# Mutating an antibody Fv against ELFN1

The target was the fibronectin type-III domain of human ELFN1.

Target sequence (residues cited without a prefix): QAEARPLIKVKQLTQNSATITVQLPSPFHRMYTLEHFNNSKASTVSRLTKAQEEIRLTNLFTLTNYTYCVVSTSAGLRHNHTCLTICL

Starting Fv (heavy chain H: and light chain L:, each numbered sequentially): VH: QITLKESGPTLVKPTQTLTLTCTVSGFSLTNYLMNWIRQPPGKALEWLGVIGRSGDKKYNAAFMSRLTITKDNSKNQVVLTMNNMDPVDTATYYCARKGVVVQALALDYWGQGTLVTVSS VL: DIQMTQSPSSLSASVGDRVTITCKASQDIIFQLAWYQQKPGKAPKLLIYDASNRATGVPDRFSGSGYGTDFTFTISSLQPEDIATYFCQQGYRNPLTFGQGTKLEIK

Nothing was measured at the bench: every structure was predicted, and each effect was judged by a computed score for the interface.

## Round 1

H:L33→D + H:K58→Q was inferior by the score to the starting design, which remained the parent. H:L33 had packed against target L63 and C87, while H:K58 lay against L63 and hydrogen-bonded to its backbone. The mutant could not be placed reliably, but a carboxylate beside this nonpolar patch was a plausible liability.

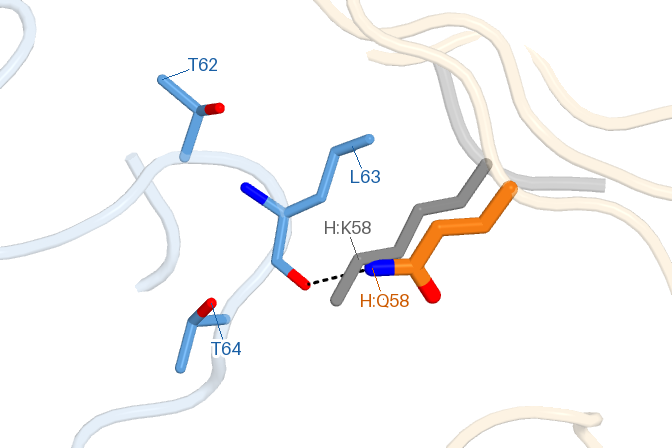
H:K58→Q near target T62, L63 and T64, with the old side chain gray, the new one orange and target residues blue. The close-ups each come from a single predicted structure, whose polar contacts are dashed; the description keeps to bonds found in a majority of the models.

## Round 2

H:K98→R + H:V100→T scored about level with the parent and was not kept. The arginine only grazed target N65 and C87, where lysine had made no lasting contact. The threonine lost valine's backbone hydrogen bond with C87 and most of its packing on L13, and L:R93 lost its bond to N38. The contacts did not explain why these losses cost so little.

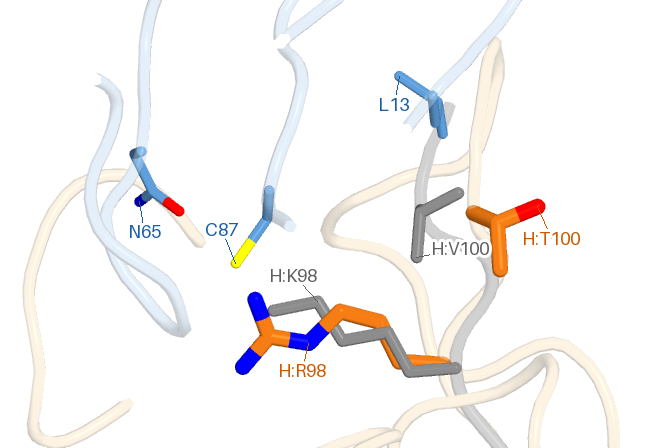
H:K98→R + H:V100→T with target L13, N65 and C87.

## Round 3

By the score, H:R53→N + H:S54→T was inferior, and it was dropped. H:R53 had hydrogen-bonded to the backbone of target T14, and H:S54 to Q15. The shorter asparagine may have lacked arginine's reach, although no dependable model of the complex emerged to show it.

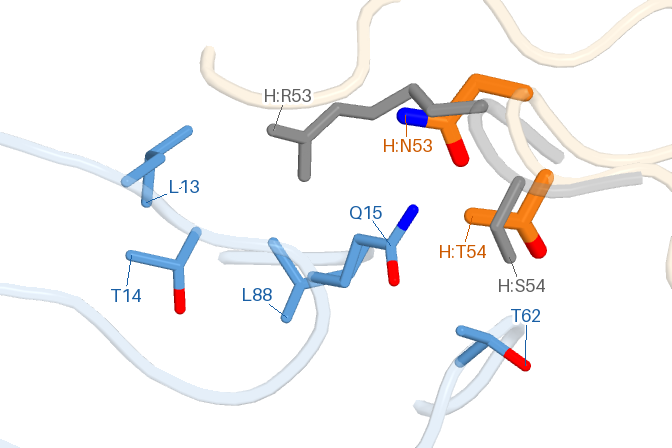
H:R53→N + H:S54→T beside target L13, T14 and Q15.

## Round 4

The triple mutation H:K57→W + H:K58→Y + H:A104→N proved inferior, leaving the parent in place. Of the original residues, only H:K58 had engaged the target appreciably, at L63. Two adjacent aromatic rings may have crowded that spot, but the mutant's binding geometry was too uncertain to tell.

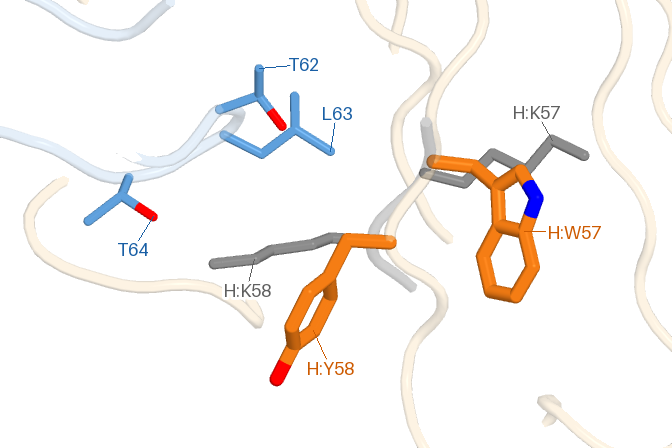
H:K57→W + H:K58→Y near target T62, L63 and T64.

## Round 5

H:V101→F left the score essentially unchanged and was not adopted. Valine had packed against target V10 and L84; phenylalanine kept V10 and exchanged L84 for L13, while the bond from L:R93 to N38 disappeared. This hydrophobic surface seemed to accept a larger side chain without rewarding it.

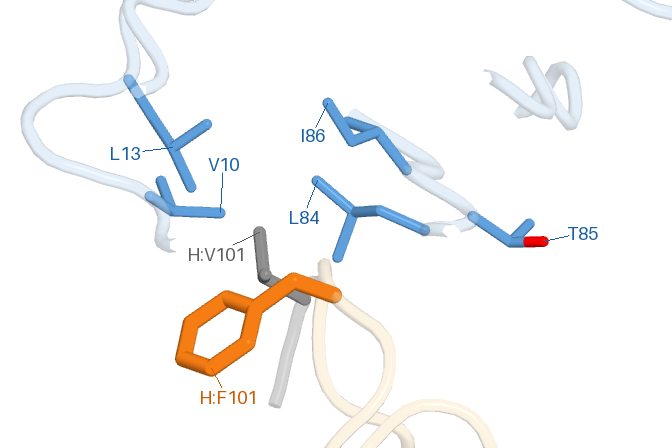
H:V101→F among target V10, L13 and L84.

## Round 6

On its own, H:V100→T was comparable to the parent, which was retained. Threonine preserved the backbone hydrogen bond with target C87 and packed there instead of on L13; elsewhere, L:Y92 gained a bond to the S40 backbone. Such tolerance fitted a main-chain contact that either of these similarly shaped residues could supply.

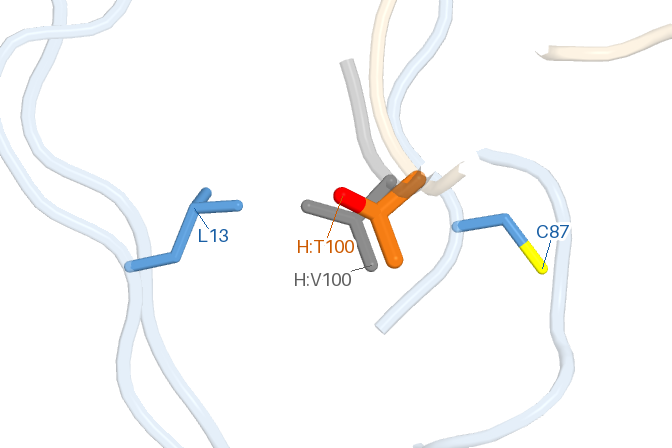
H:V100→T with target L13 and C87.

## Round 7

H:V50→D + H:S54→T + H:A104→Q was far inferior by the score and was discarded. H:V50 had rested against target L63 and H:S54 had bonded to Q15, whereas H:A104 had no regular partner. Burying a charge against leucine was a likely cost, but with three mutations and no trustworthy pose, the cause stayed open.

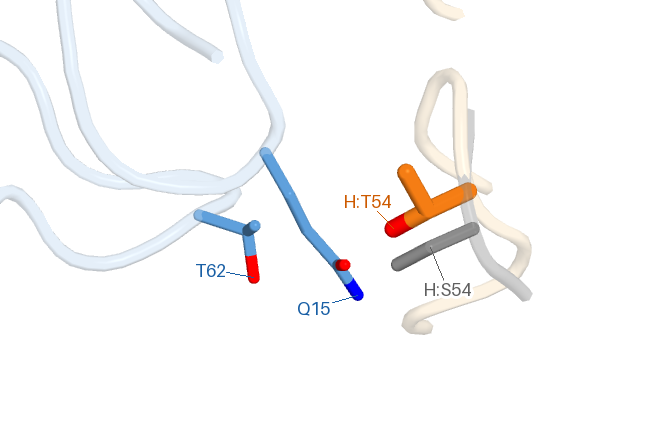
H:S54→T beside target Q15 and T62.

## Round 8

H:V102→T was superior by the score and became the parent. Valine had made no consistent contact, while threonine brushed target L84 and T85; L:R93 lost its bond to N38. Exchanging a methyl group for a hydroxyl may have helped the CDR-H3 loop settle beside this strand, though such light contacts hardly explained the gain.

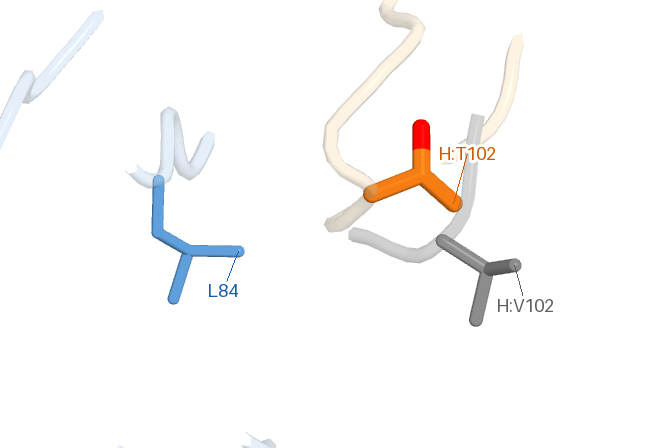
H:V102→T near target L84.

## Round 9

With H:V100→T + H:V101→T + L:F31→Y, the score held about steady and the parent stayed. All three positions kept their contacts. H:T101 added a hydrogen bond to the backbone of target T85, and L:Y31 also bonded to T85. The new bonds may only have repaid the cost of stripping water from the added hydroxyls.

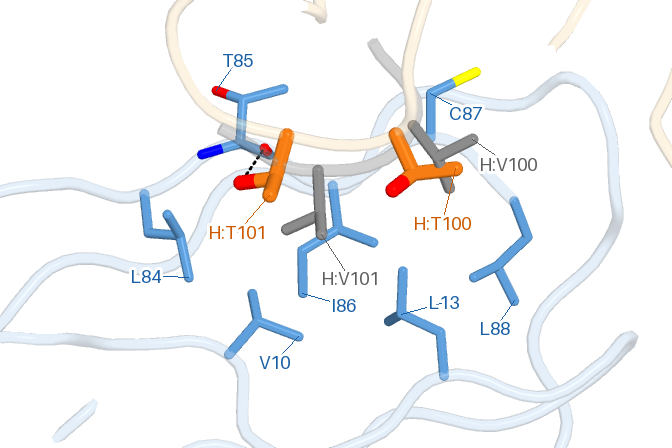
H:V100→T + H:V101→T with target V10, L13, T85 and C87.

## Round 10

H:G99→E + H:Q103→L + L:N94→S gave an inferior design that was set aside. Faint contacts from H:G99 to target C87 and from L:N94 to L63 vanished, and no new side chain engaged the target steadily, although H:A104 now packed against T85. Losing glycine's flexibility may have strained the loop.

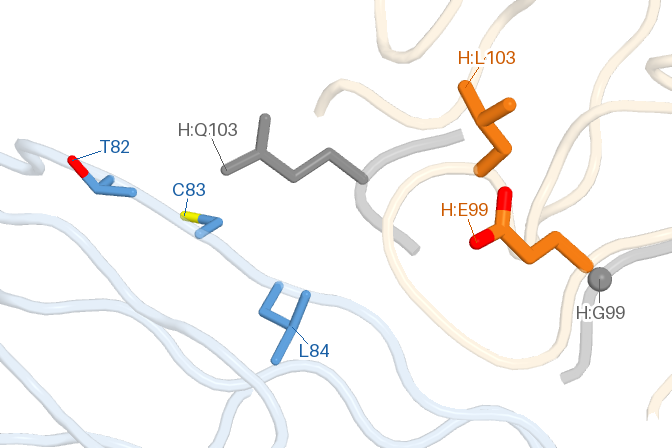
H:G99→E + H:Q103→L with target T82, C83 and L84.

## Round 11

The pair H:T102→V + L:I30→F was inferior by the score and was not kept. The restored valine packed against target L84, position L:30 switched from T67 to F37, and L:R93 regained its bond to N38. Despite those contacts, undoing the mutation of round 8 probably accounted for some of the decline.

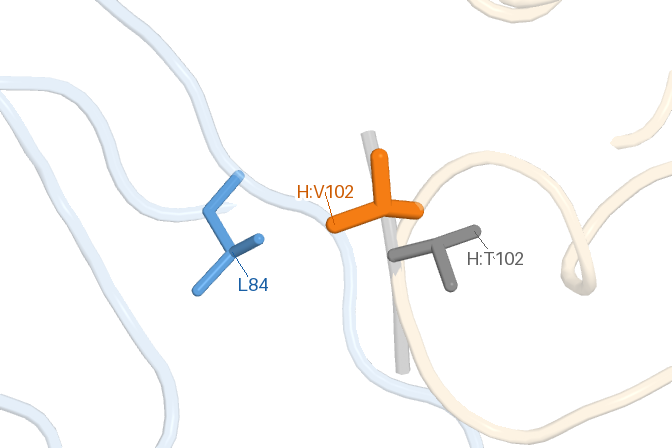
H:T102→V near target L84.

## Round 12

H:S54→R + L:Y92→M came out on a par with the parent and went no further. Arginine packed against target Q15 and hydrogen-bonded to it, where serine had by now only skimmed it. Methionine and L:D28 both packed against N39, but the bonds from the L:Y92 backbone to N65 and from L:Q32 to T85 were lost. Gains and losses may have cancelled.

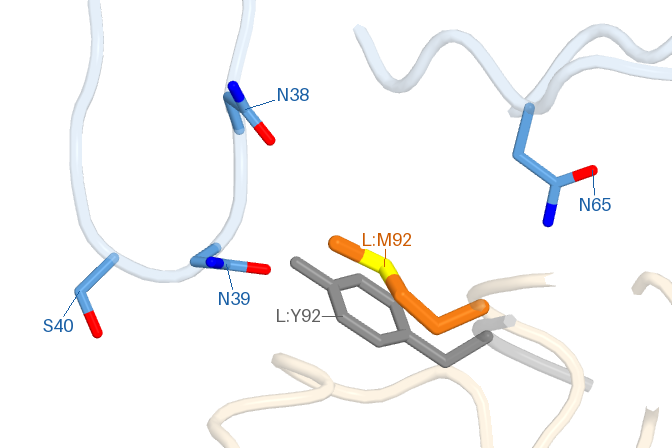
L:Y92→M among target N38, N39, S40 and N65.

## Round 13

H:V100→M + L:I30→L + L:F31→Y was superior by the score, and all three mutations were carried forward. Methionine kept the backbone bond with target C87, though not valine's packing on L13 and C87, and leucine still lay against T67. Tyrosine retained the ring's contacts with T67 and C83 and added hydrogen bonds to the side chain and backbone of T85. L:R93 also recovered its bond to N38. The tyrosine had been part of the neutral round 9, so it could not be credited alone.

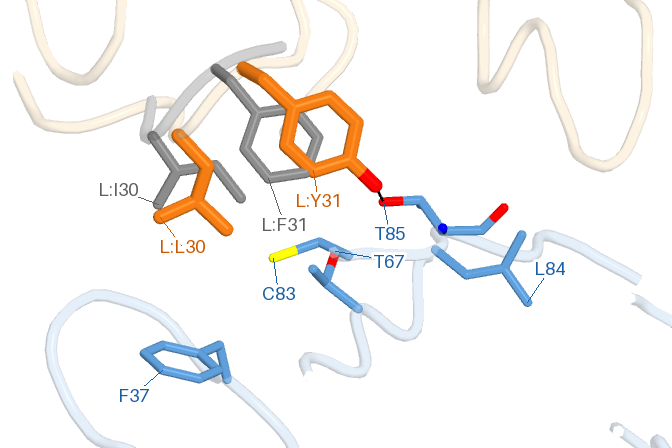
L:I30→L + L:F31→Y with target F37, T67, C83 and T85.

## Round 14

H:K58→W + L:R93→Y yielded a far inferior design, which was rejected. Lysine's packing and backbone-directed hydrogen bond at target L63 dwindled to a glancing contact, as did arginine's bond to N38. Rigid rings apparently could not replace these long, flexible donors, though the share of each was unresolved.

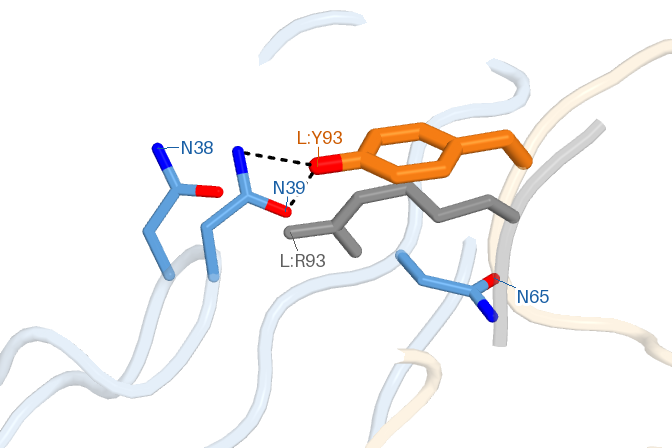
L:R93→Y near target N38, N39 and N65.

## Round 15

The single mutation L:Y31→H was inferior by the score, so tyrosine stayed. Histidine scarcely reached target C83 and lost both the packing on T67 and the hydrogen bonding to T85. Its smaller, more polar ring was presumably unable to span these neighboring strands.

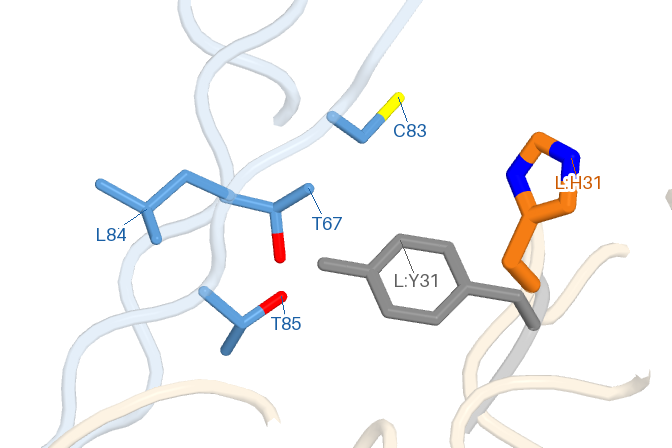
L:Y31→H with target T67, C83 and T85.

## Round 16

By the score, L:D28→H + L:Q32→L was superior, and it became the parent. Aspartate had lacked a steady partner in the preceding parent; histidine packed against target N39 and S40 and bonded to N39 through its own backbone. Leucine gave up glutamine's hydrogen bonds to N65, T67 and T85 but still rested on T85, and L:L30 gained packing against F37 and N39. A closer fit of CDR-L1 may have outweighed the lost bonds, but neither mutation was tested separately.

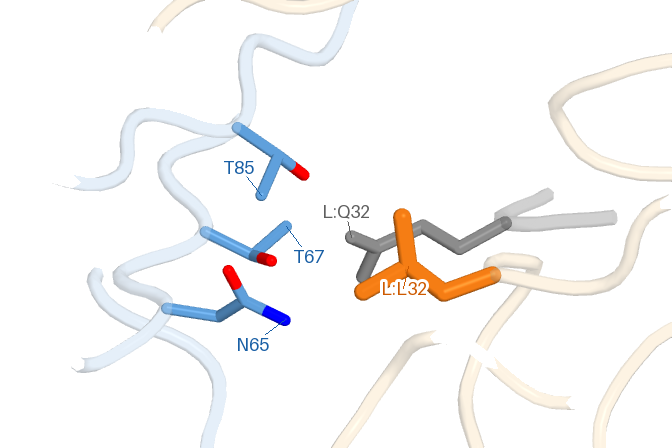
L:Q32→L beside target N65, T67 and T85.

## Round 17

H:G52→Q + H:S54→T was far inferior to the parent and was abandoned. Glycine had only grazed target L63, whereas glutamine packed against T62, L63 and L88, and threonine added a hydrogen bond to Q15. H:D56, however, lost its packing on T62. The contacts did not account for so large a fall; CDR-H2 may have needed glycine's small size or backbone freedom.

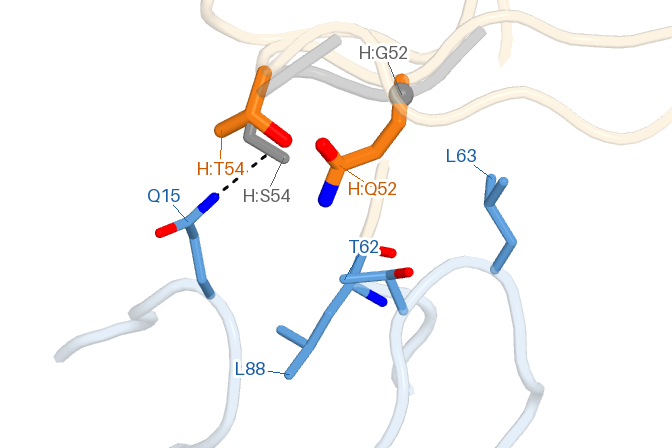
H:G52→Q + H:S54→T with target Q15, T62, L63 and L88.

## Round 18

H:L33→F + H:D56→G + H:K57→A was greatly inferior by the score, and the parent stood. Phenylalanine added target L88 to leucine's partners, L63 and C87, and position H:57 remained marginal. Glycine surrendered aspartate's hydrogen bond to T62 and its packing on T62 and L63. H:V50 also lost its packing on L63, H:R53 its bond to T14 and L:L30 its packing on N39, suggesting a shift across the interface.

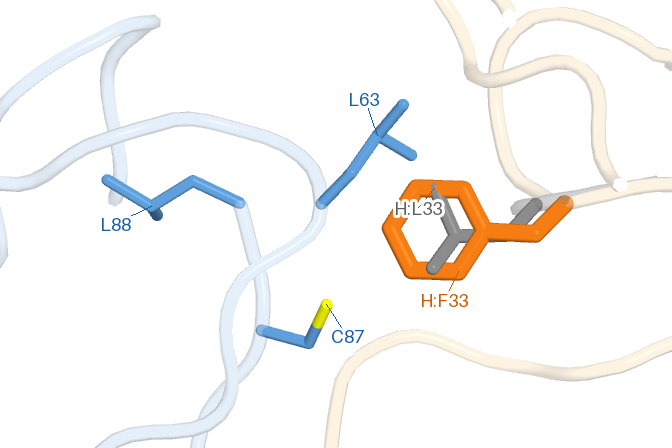
H:L33→F against target L63, C87 and L88.

## The resulting design and the target's preferences

The best design came from round 16 and carried H:V100→M + H:V102→T + L:D28→H + L:I30→L + L:F31→Y + L:Q32→L. It was far superior to the start by the score, with an interface predicted at moderate confidence.

Final sequence: VH: QITLKESGPTLVKPTQTLTLTCTVSGFSLTNYLMNWIRQPPGKALEWLGVIGRSGDKKYNAAFMSRLTITKDNSKNQVVLTMNNMDPVDTATYYCARKGMVTQALALDYWGQGTLVTVSS VL: DIQMTQSPSSLSASVGDRVTITCKASQHILYLLAWYQQKPGKAPKLLIYDASNRATGVPDRFSGSGYGTDFTFTISSLQPEDIATYFCQQGYRNPLTFGQGTKLEIK

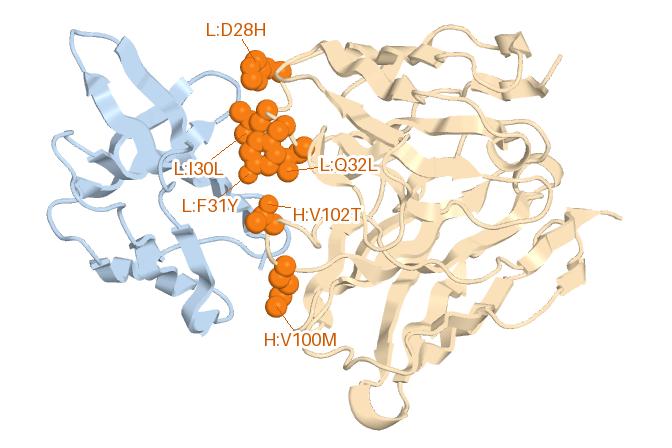
The final complex, with the target pale blue, the binder pale orange and side chains that differ from the start as orange spheres.

The predictions favored a CDR-H3 that paired backbone to backbone with the target, through H:M100 at C87 and H:T102 at T85, while its side chains covered V10, L13, L84 and T85. Positions H:100 and H:101 tolerated several uncharged residues, whereas H:102 preferred threonine to valine. In the light chain, they favored tyrosine over histidine at L:31, packing on T67 and C83 and bonding to T85, flanked by leucines at L:30 and L:32, with histidine at L:28 against N39 and S40. L:G91, L:Y92 and L:R93 supplied hydrogen bonds to the target's cluster of N38, N39 and N65.

Around target L63, the predictions favored the starting arrangement: aliphatic H:L33 and H:V50, small H:G52, flexible H:K58 and H:D56 bonded to T62, with H:R53 reaching the T14 backbone nearby. Every combination that put acidic or aromatic residues into the patch around L63, or enlarged its glycine, was inferior. Although none of those mutations was tested alone, they were the changes to avoid, even when they added modelled contacts.